Designing a minibinder against a gammaproteobacterial ACT domain

The binder covers the edge of a β-sheet, part of the adjoining sheet face and nearby loops on an ACT domain-containing protein from Gammaproteobacteria. It has 86 residues, and its first strand pairs with the target's edge strand through backbone hydrogen bonds. All structures here are computed, and each effect on binding is a judgement from the predicted interface, not a measurement.

Target sequence: NNMAMFSVSGPGMKGMVGMAARVFAAMSRNGISVVLITQSSSEYSISFCVPQSDCARAKRVMEDEFYLELKEGLLEPLSIMERLAIISVVGDGM

Starting binder: SIQLFYPEGEELSEEAEKLLRRIGELAEKLGVSVDIFIQKLSENTYKMVFFVEKEGKTTKGPEREVSSIEEALEVVIKYLEELEAQ

This is the structural model for those sequences.
């Protein structure tokens, strides 16, 4: 129902291989469903959504998985948008 | 397709729904999908980000602080109109 959106970005993203795979694997190992992954080439960022009920746990999982990158400033602090409702519009928007 | 993620518990105004329809029309014309995220920061301040996907490629639009959901949707419209003009 309610979702949280995580964004991962930072000066080291351009050189980091397999970022999406690392996120997927970390979430999967911890039983956290990822509903949407978008990887932006214009910002060198990865954004994904999890259920709001998993937000705190997902944050800890991400901080553990990317501990070194966060410590060394290769990644910016995680950006999280919380308690989001969703509406989908299909077709021409009539 | 358009997906709007907006603050839980807020109702979309008639004007916001109209702006979403306009975004849908632009997106269909351009052949893109748009995902829009709006988070409330304080009483009259929201943070917005959005992504435009075309042919499997995703571009992040400008990230803004805005005063309303409607203003966020207007930012998306302006971005799409500029793409149309290219």
């Amino acid at each position: 129902n309610n979702m949280a959106m995580f964004s991962v970005s930072g000066p080291g993203m351009k050189g980091m291989v397999g970022m999406a795979a690392r996120v997927f694997a970390a979430m999967s190992r911890n039983g956290i469903s990822v509903v949407l992954i978008t990887q932006s080439s214009s910002e060198y960022s990865i954004s994904f959504c999890v259920p709001q009920s998993d937000c705190a746990r997902a944050k800890r999982v991400m901080e553990d998985e990317f501990y070194l990158e966060l410590k060394e400033g290769l990644l910016e602090p995680l950006s999280i948008m919380e308690r989001l409702a969703i509406i989908s519009v299909v077709g021409d928007g009539m | 397709s358009i997906q709007l993620f907006y603050p839980e518990g807020e109702e979309l105004s008639e004007e916001a729904e109209k702006l979403l329809r306009r975004i849908g029309e632009l997106a269909e014309k351009l052949g893109v999908s748009v995902d829009i995220f709006i988070q409330k920061l304080s009483e009259n301040t929201y943070k917005m980000v959005f992504f435009v996907e075309k042919e499997g490629k995703t571009t992040k639009g400008p990230e803004r602080e805005v005063s309303s959901i409607e203003e966020a949707l207007e930012v998306v419209i302006k971005y799409l109109e500029e793409l149309e003009a290219q």

Each design makes several replacements in the parent, the best binder so far. Residues belong to the binder unless marked as the target's.

Design 1. If we introduce F5E, R21F, E28A and Q39H, we see much looser predicted binding. In the parent, F5 on the first strand lies against target C49, L84 and I86, and Q39 on the second meets target M81. On the helix, R21 touches target M94, and E28 sits near the like charge of target D92. The variant cannot be placed reliably. A carboxylate in F5's hydrophobic site is a plausible cause, though the four changes cannot be separated.

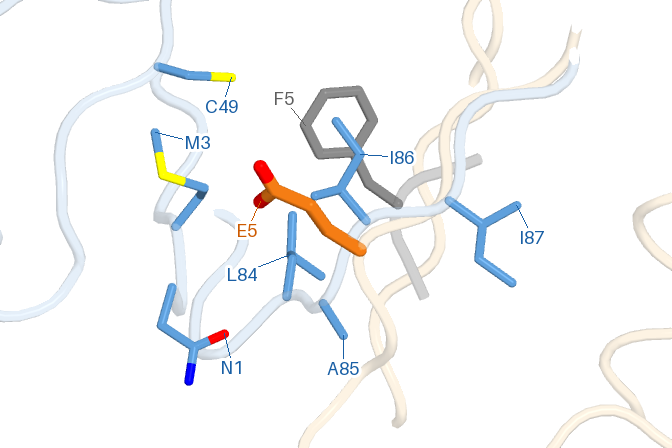
F5E overlaid on the parent's pose near target C49, L84 and I86, with the old side chain gray, the new one orange and target residues blue. The close-ups each come from a single predicted structure, whose polar contacts are dashed; the discussion ignores those that don't recur across predictions.

Design 2. I2V with K47R makes predicted binding stronger. V2 keeps its backbone hydrogen bond to target V89 and adds side-chain contact with it. On the third strand, K47 only grazes target M81, whereas the longer arginine rests against it. V49 also reaches that methionine as F37 leaves it, and E8 gains contact with target R83. Closer fit at either replaced position could explain the gain. This design becomes the parent.

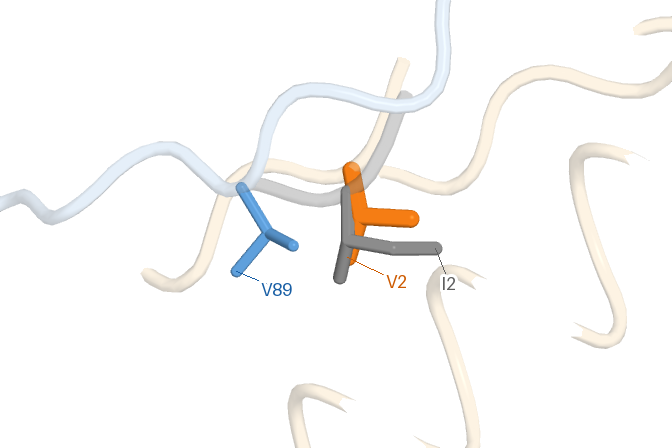
I2V beside target V89.

Design 3. With L4F, F37Y and T58D, predicted binding goes down. F4 and D58 keep their predecessors' contacts with target I87 and with target T38 and S41, respectively, while Y37 adds target M81. D35 gains a hydrogen bond to target T38, but E8 loses one to target N2, along with its side-chain contact with target R83, and F51 leaves target S47. These indirect losses may outweigh the gains. The parent stays.

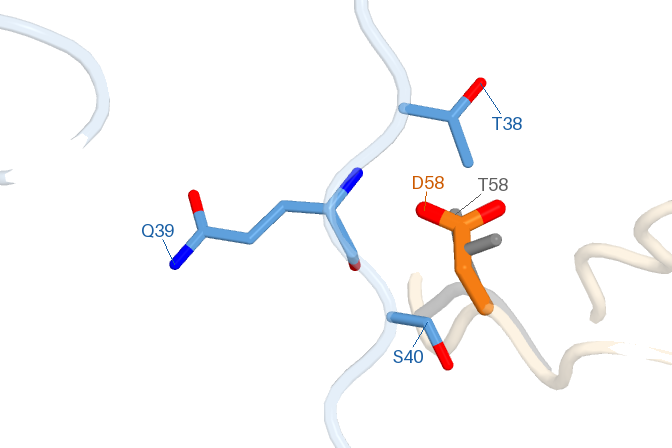
T58D beside target T38, Q39 and S40.

Design 4. Our model suggests that V2P, L4N, G24S and K60N together hinder recognition of the target. Proline has no backbone NH, and positions 2 and 4 both lose their hydrogen bonds to target V89 and I87. The binder shifts: Q3 and F5 now pair with target S88 and I86, while Y6 loses its bond to target A85. N60 gains a hydrogen bond to target S40, and S24 remains marginal. The altered strand pairing probably costs more than the new bond returns.

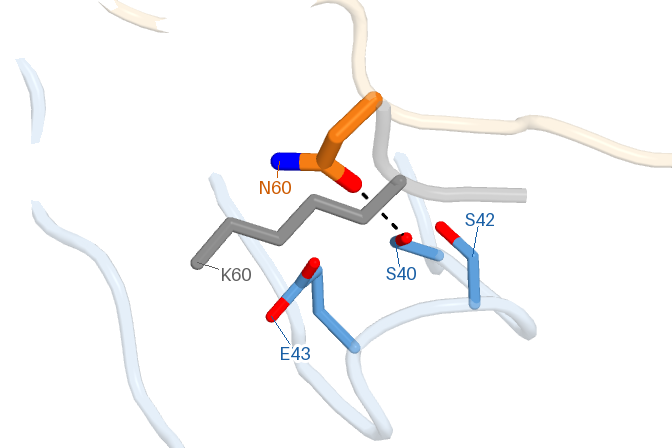
K60N among target S40, S42 and E43.

Design 5. The short version for G24A and T58V: likely no change in binding. Alanine's methyl lets the helix meet target V89, which glycine hardly reaches. On the fourth strand, V58 keeps threonine's contacts with target T38 and S41 and adds target S40. The extra contacts bring no clear benefit, and neither replacement is carried forward.

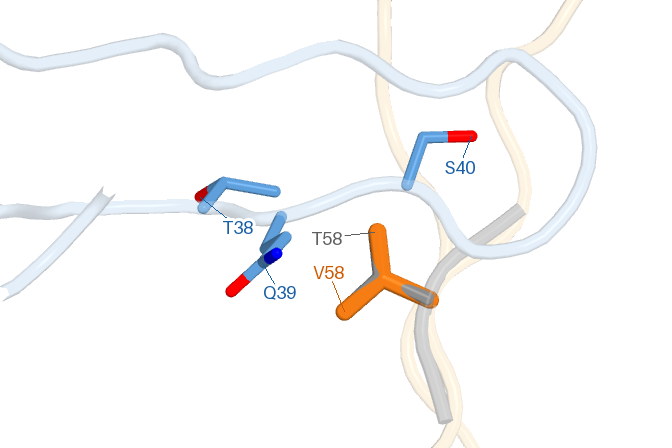
T58V next to target T38, Q39 and S40.

Design 6. The L4R, F5H and L12F variant is predicted to associate less readily than the parent. R4 loses both the backbone bond and the side-chain contact with target I87. H5 only brushes target I86 and S88, where phenylalanine fills a site lined by target M3, L36, C49, L84 and I86. F12, in the following loop, still touches target I87, but the binder moves and Y6 unpairs from target A85. The more polar side chains at 4 and 5 probably suit this greasy edge poorly.

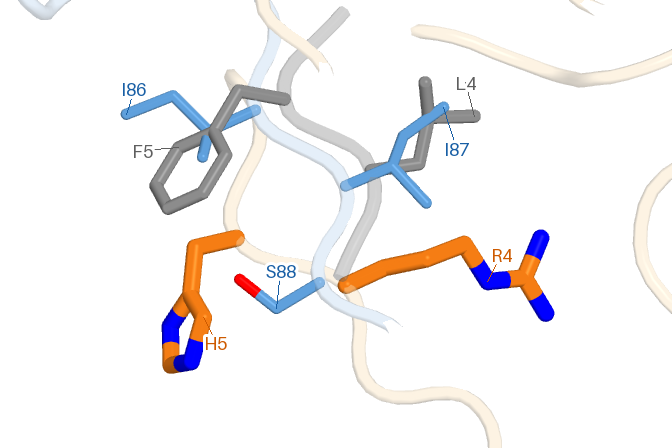
F5H and L4R near target I86, I87 and S88, with the old binder laid onto the new pose.

Design 7. If we introduce F5W and F37Y, the expected result is looser binding. W5 keeps most of phenylalanine's neighbours but loses target L36. Y37 holds target M5 and loses target C49, and E8's side chain leaves target R83. Both rings border the same cysteine, so enlarging them together may spoil the fit.

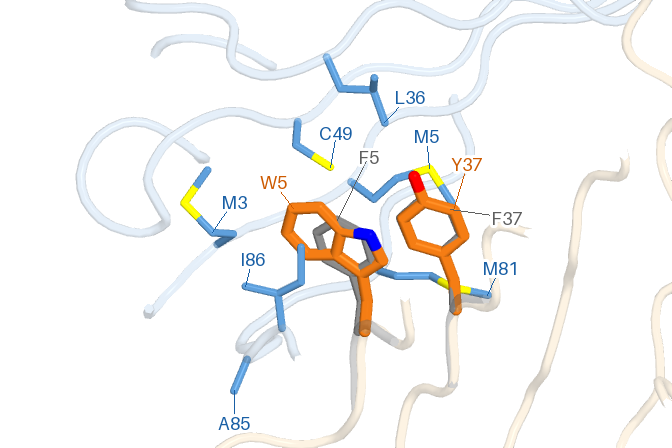
F5W and F37Y around target M5, L36, C49 and I86.

Design 8. V2Y, L4W and E28L make modelled binding weaker. The two aromatics still touch the target's edge strand, but their backbone bonds to target V89 and I87 disappear. In the shifted pose, L28 meets target G91 and V34 pairs with target V89, while Y6 loses its bond to target A85 and F5 leaves target C49 and L84. The rings may be too bulky for the original pairing.

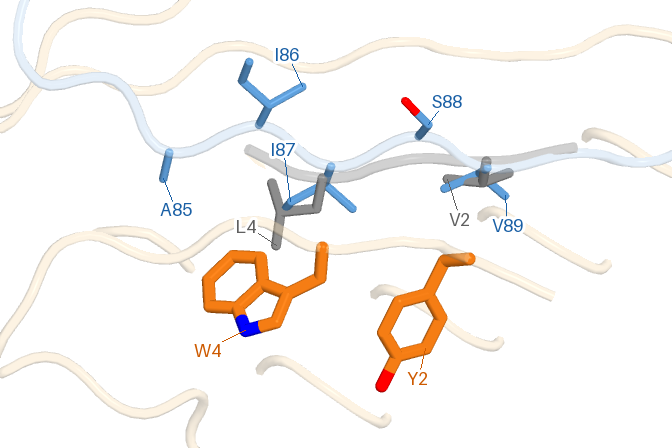
V2Y and L4W along target A85 to V89, with the old binder laid onto the new pose.

Design 9. For L4F, F5D, E8R and Q39R, predicted binding moves sharply downward. No dependable binding position emerges. Aspartate puts a charge into F5's hydrophobic site, echoing design 1. Arginine at 8 would also bring a positive charge near target R83, and arginine at 39 another beside target M81. Any of these could contribute.

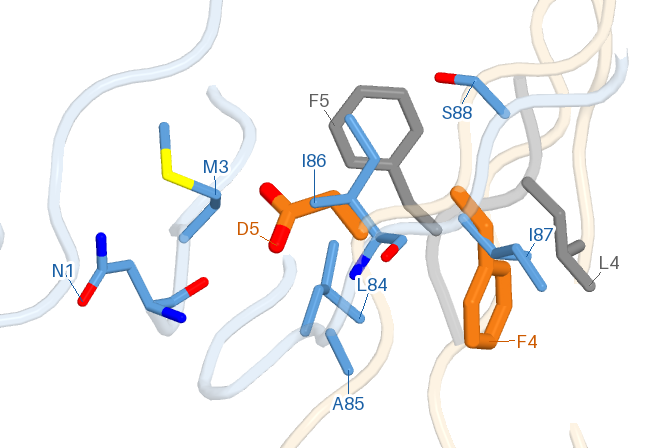
F5D and L4F overlaid on the parent's pose, near target L84, I86 and I87.

Design 10. Our model suggests that Y6R, F37W and F51W severely hinder recognition. In the parent, Y6 covers target A85, I86 and I87, F37 meets target M5 and C49, and F51 meets target T38 and S47. The variant has no trustworthy placement. Trading an aromatic for a charge on the paired strand may be costly, as may fitting two tryptophans against the sheet face.

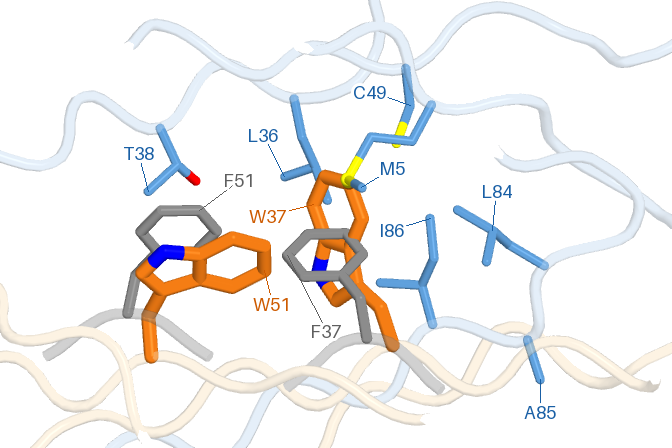
F37W and F51W near target M5, L36, T38 and C49.

Design 11. The short version for F5Y, E8A and Q39A: likely better binding. Y5 stays against target C49, L84 and I86, though it gives up target M3 and L36. A8 keeps the backbone bond to target R83 while shedding glutamate's side-chain contacts, including the hydrogen bond to target N2. A39 still touches target M81. These contacts do not explain the gain, but they suggest that the two long polar side chains are dispensable. All three replacements pass into the new parent.

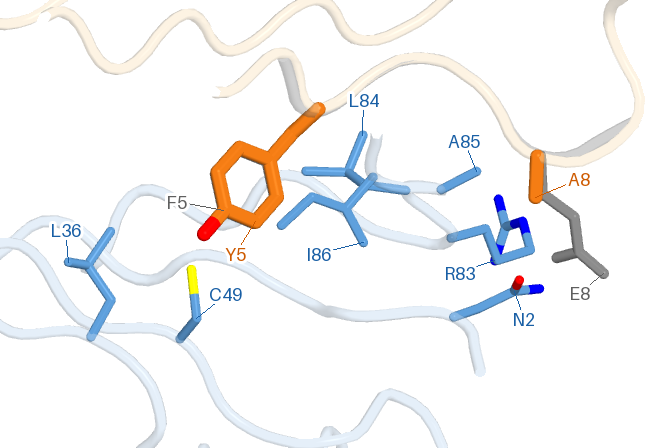
F5Y and E8A beside target N2, C49, R83, L84 and I86.

Design 12. The L4K, A8G and M48R variant is predicted to associate far less readily than the parent. Its position on the target is unresolved. Lysine places a charge where leucine meets target I87, and glycine may loosen the backbone that bonds to target R83. M48 scarcely touches target M81, so any harm from arginine there could be indirect.

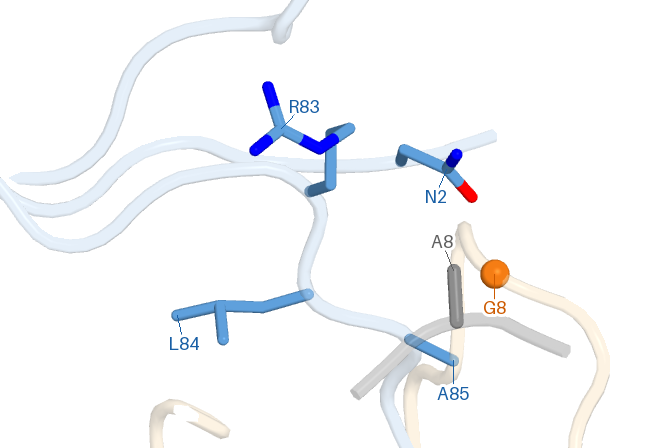
A8G overlaid on the parent's pose, near target N2, R83, L84 and A85.

Design 13. If we introduce L4E, L12I and E28K, computed binding is much looser. L4 and L12 both lean on target I87 in the parent, while E28 only skims target D92. Lysine might complement that aspartate, but no credible complex forms in the prediction. Together with designs 6 and 12, this suggests that position 4 tolerates neither sign of charge.

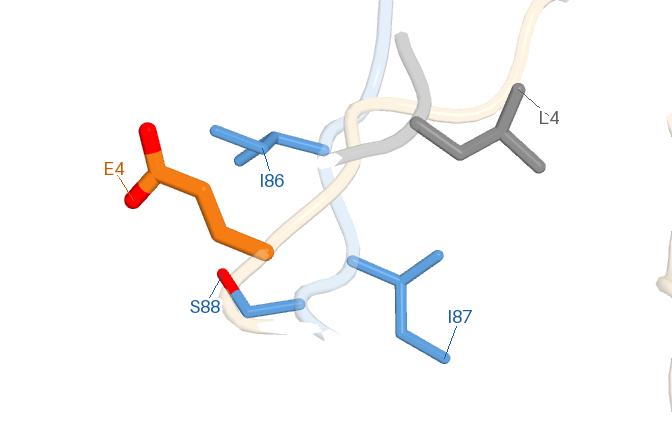
L4E overlaid on the parent's pose, beside target I86, I87 and S88.

Design 14. Y6F, P7L and R47Q make predicted binding far weaker. The binder cannot be docked with any certainty. The changes remove the hydroxyl from the ring over target A85 and I87, a proline that may shape the end of the first strand, and an arginine that touches target M81 and, in this parent, hydrogen-bonds to target S79. Which loss matters most is unclear.

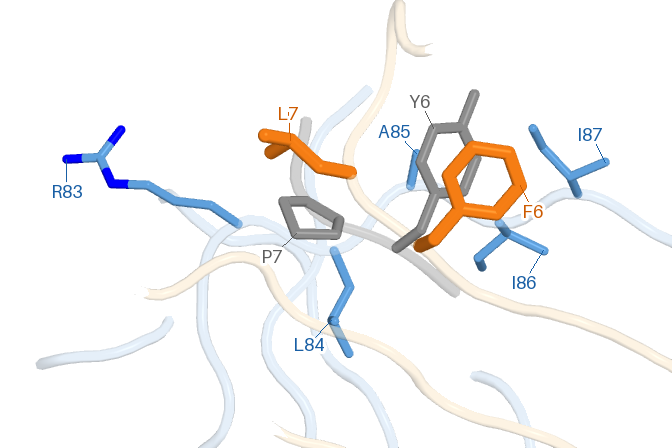
Y6F and P7L along target R83 to I87.

Design 15. With L4F, Y5N, E28V and V49M, predicted binding drops steeply. Again no reliable arrangement appears. Asparagine is small and polar, and probably cannot replace the ring against target C49, L84 and I86. F4 and M49 also add bulk beside target I87 and M81, while position 28 has little contact to lose.

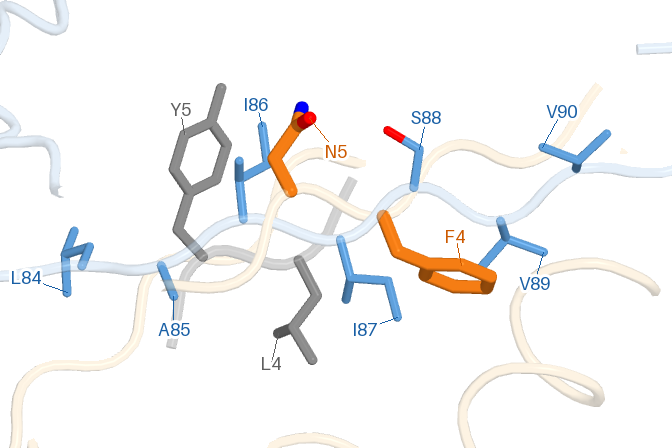
Y5N and L4F overlaid on the parent's pose, along target L84 to V90.

Design 16. Our model suggests that G24A, E25N, E28S and I38V enhance recognition. A24 meets target V89. N25 hydrogen-bonds to the backbone of target D92, where glutamate has no lasting contact, and S28 settles against target G91. V38, like isoleucine, is only marginally near target L84. Removing two negative charges near the target's aspartate may help the helix approach this loop. G24A brings no net gain in design 5, so it may not be the driver here. This becomes the parent.

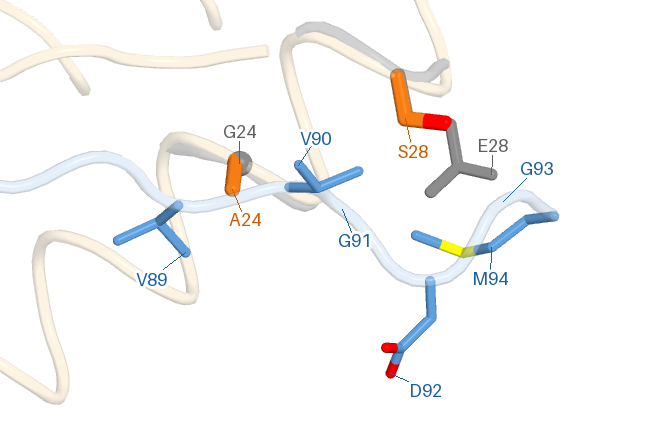
E28S and G24A beside target V89, G91 and D92.

Design 17. The short version for V2G, L4F, Y6W and K60Y: likely much worse binding. The prediction finds no convincing placement. Three replacements alter residues that pair with target V89, I87 and A85, making one flexible and two bulkier. The fourth removes a lysine whose charge complements neighbouring target E43. Either disturbance could matter.

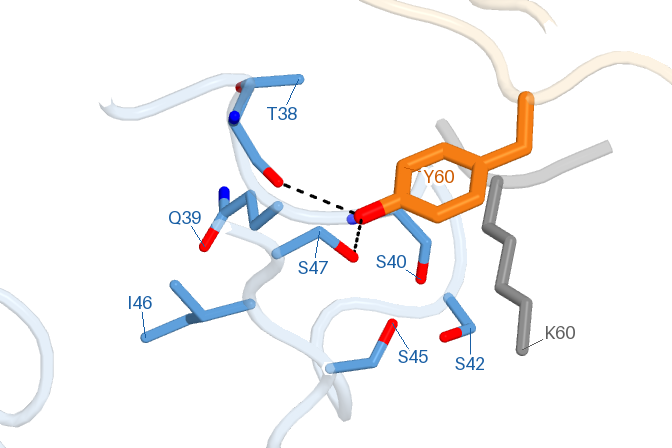
K60Y near target T38, S40, S42 and S47.

Design 18. The P7W, T58L and K60H variant is predicted to associate far less readily than the parent. W7 gains contact with target R83, L58 and H60 still meet target T38 and E43, and F37 adds target L84. The contacts do not account for the drop, although losing proline's rigidity or lysine's charge might. The parent stays.

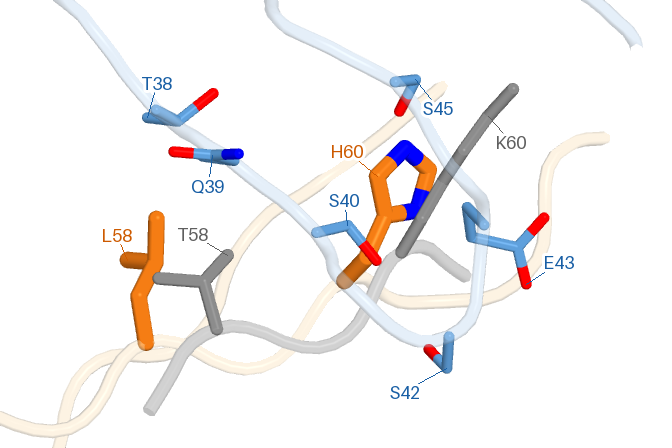
T58L and K60H near target T38, S40, S42 and E43.

The best binder is design 16, which carries I2V, F5Y, E8A, G24A, E25N, E28S, I38V, Q39A and K47R. Its predicted binding is far better than that of the starting binder, and its modelled interface is confident.

Final binder: SVQLYYPAGEELSEEAEKLLRRIANLASKLGVSVDIFVAKLSENTYRMVFFVEKEGKTTKGPEREVSSIEEALEVVIKYLEELEAQ

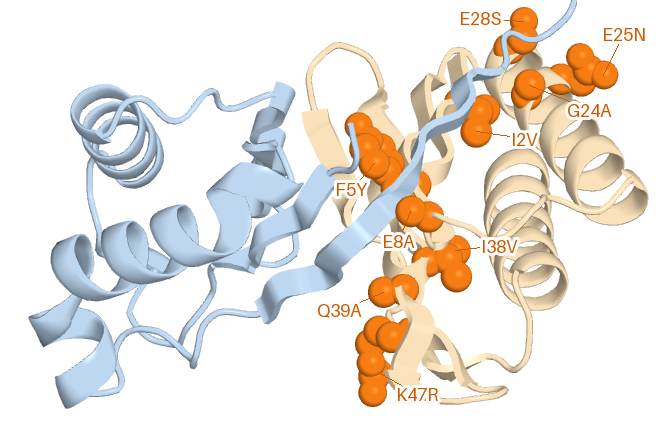
The final complex, with the target pale blue, the binder pale orange and side chains that differ from the start as orange spheres.

The predictions favor a binder whose positions 2, 4, 6 and 8 pair through the backbone with target V89, I87, A85 and R83. Along this strand they favor valine at 2, leucine at 4, tyrosine at 6 and proline at 7, with alanine sufficient at 8. Position 5 does best with phenylalanine or tyrosine against target C49, L84 and I86. Because replacements always come in groups, these preferences are inferences.

On the sheet face, the favored design keeps F37 against target M5 and C49, F51 against target T38 and S47, and A39, R47 and V49 around target M81. T58 meets target T38, and K60 lies beside target E43. On the helix, the predictions favor small or neutral side chains at 24, 25 and 28, facing target V89, G91 and D92. They disfavor charged or small polar residues at 4 and 5, larger rings at the tested interface positions, and changes that shift the strand pairing, even when these add contacts elsewhere.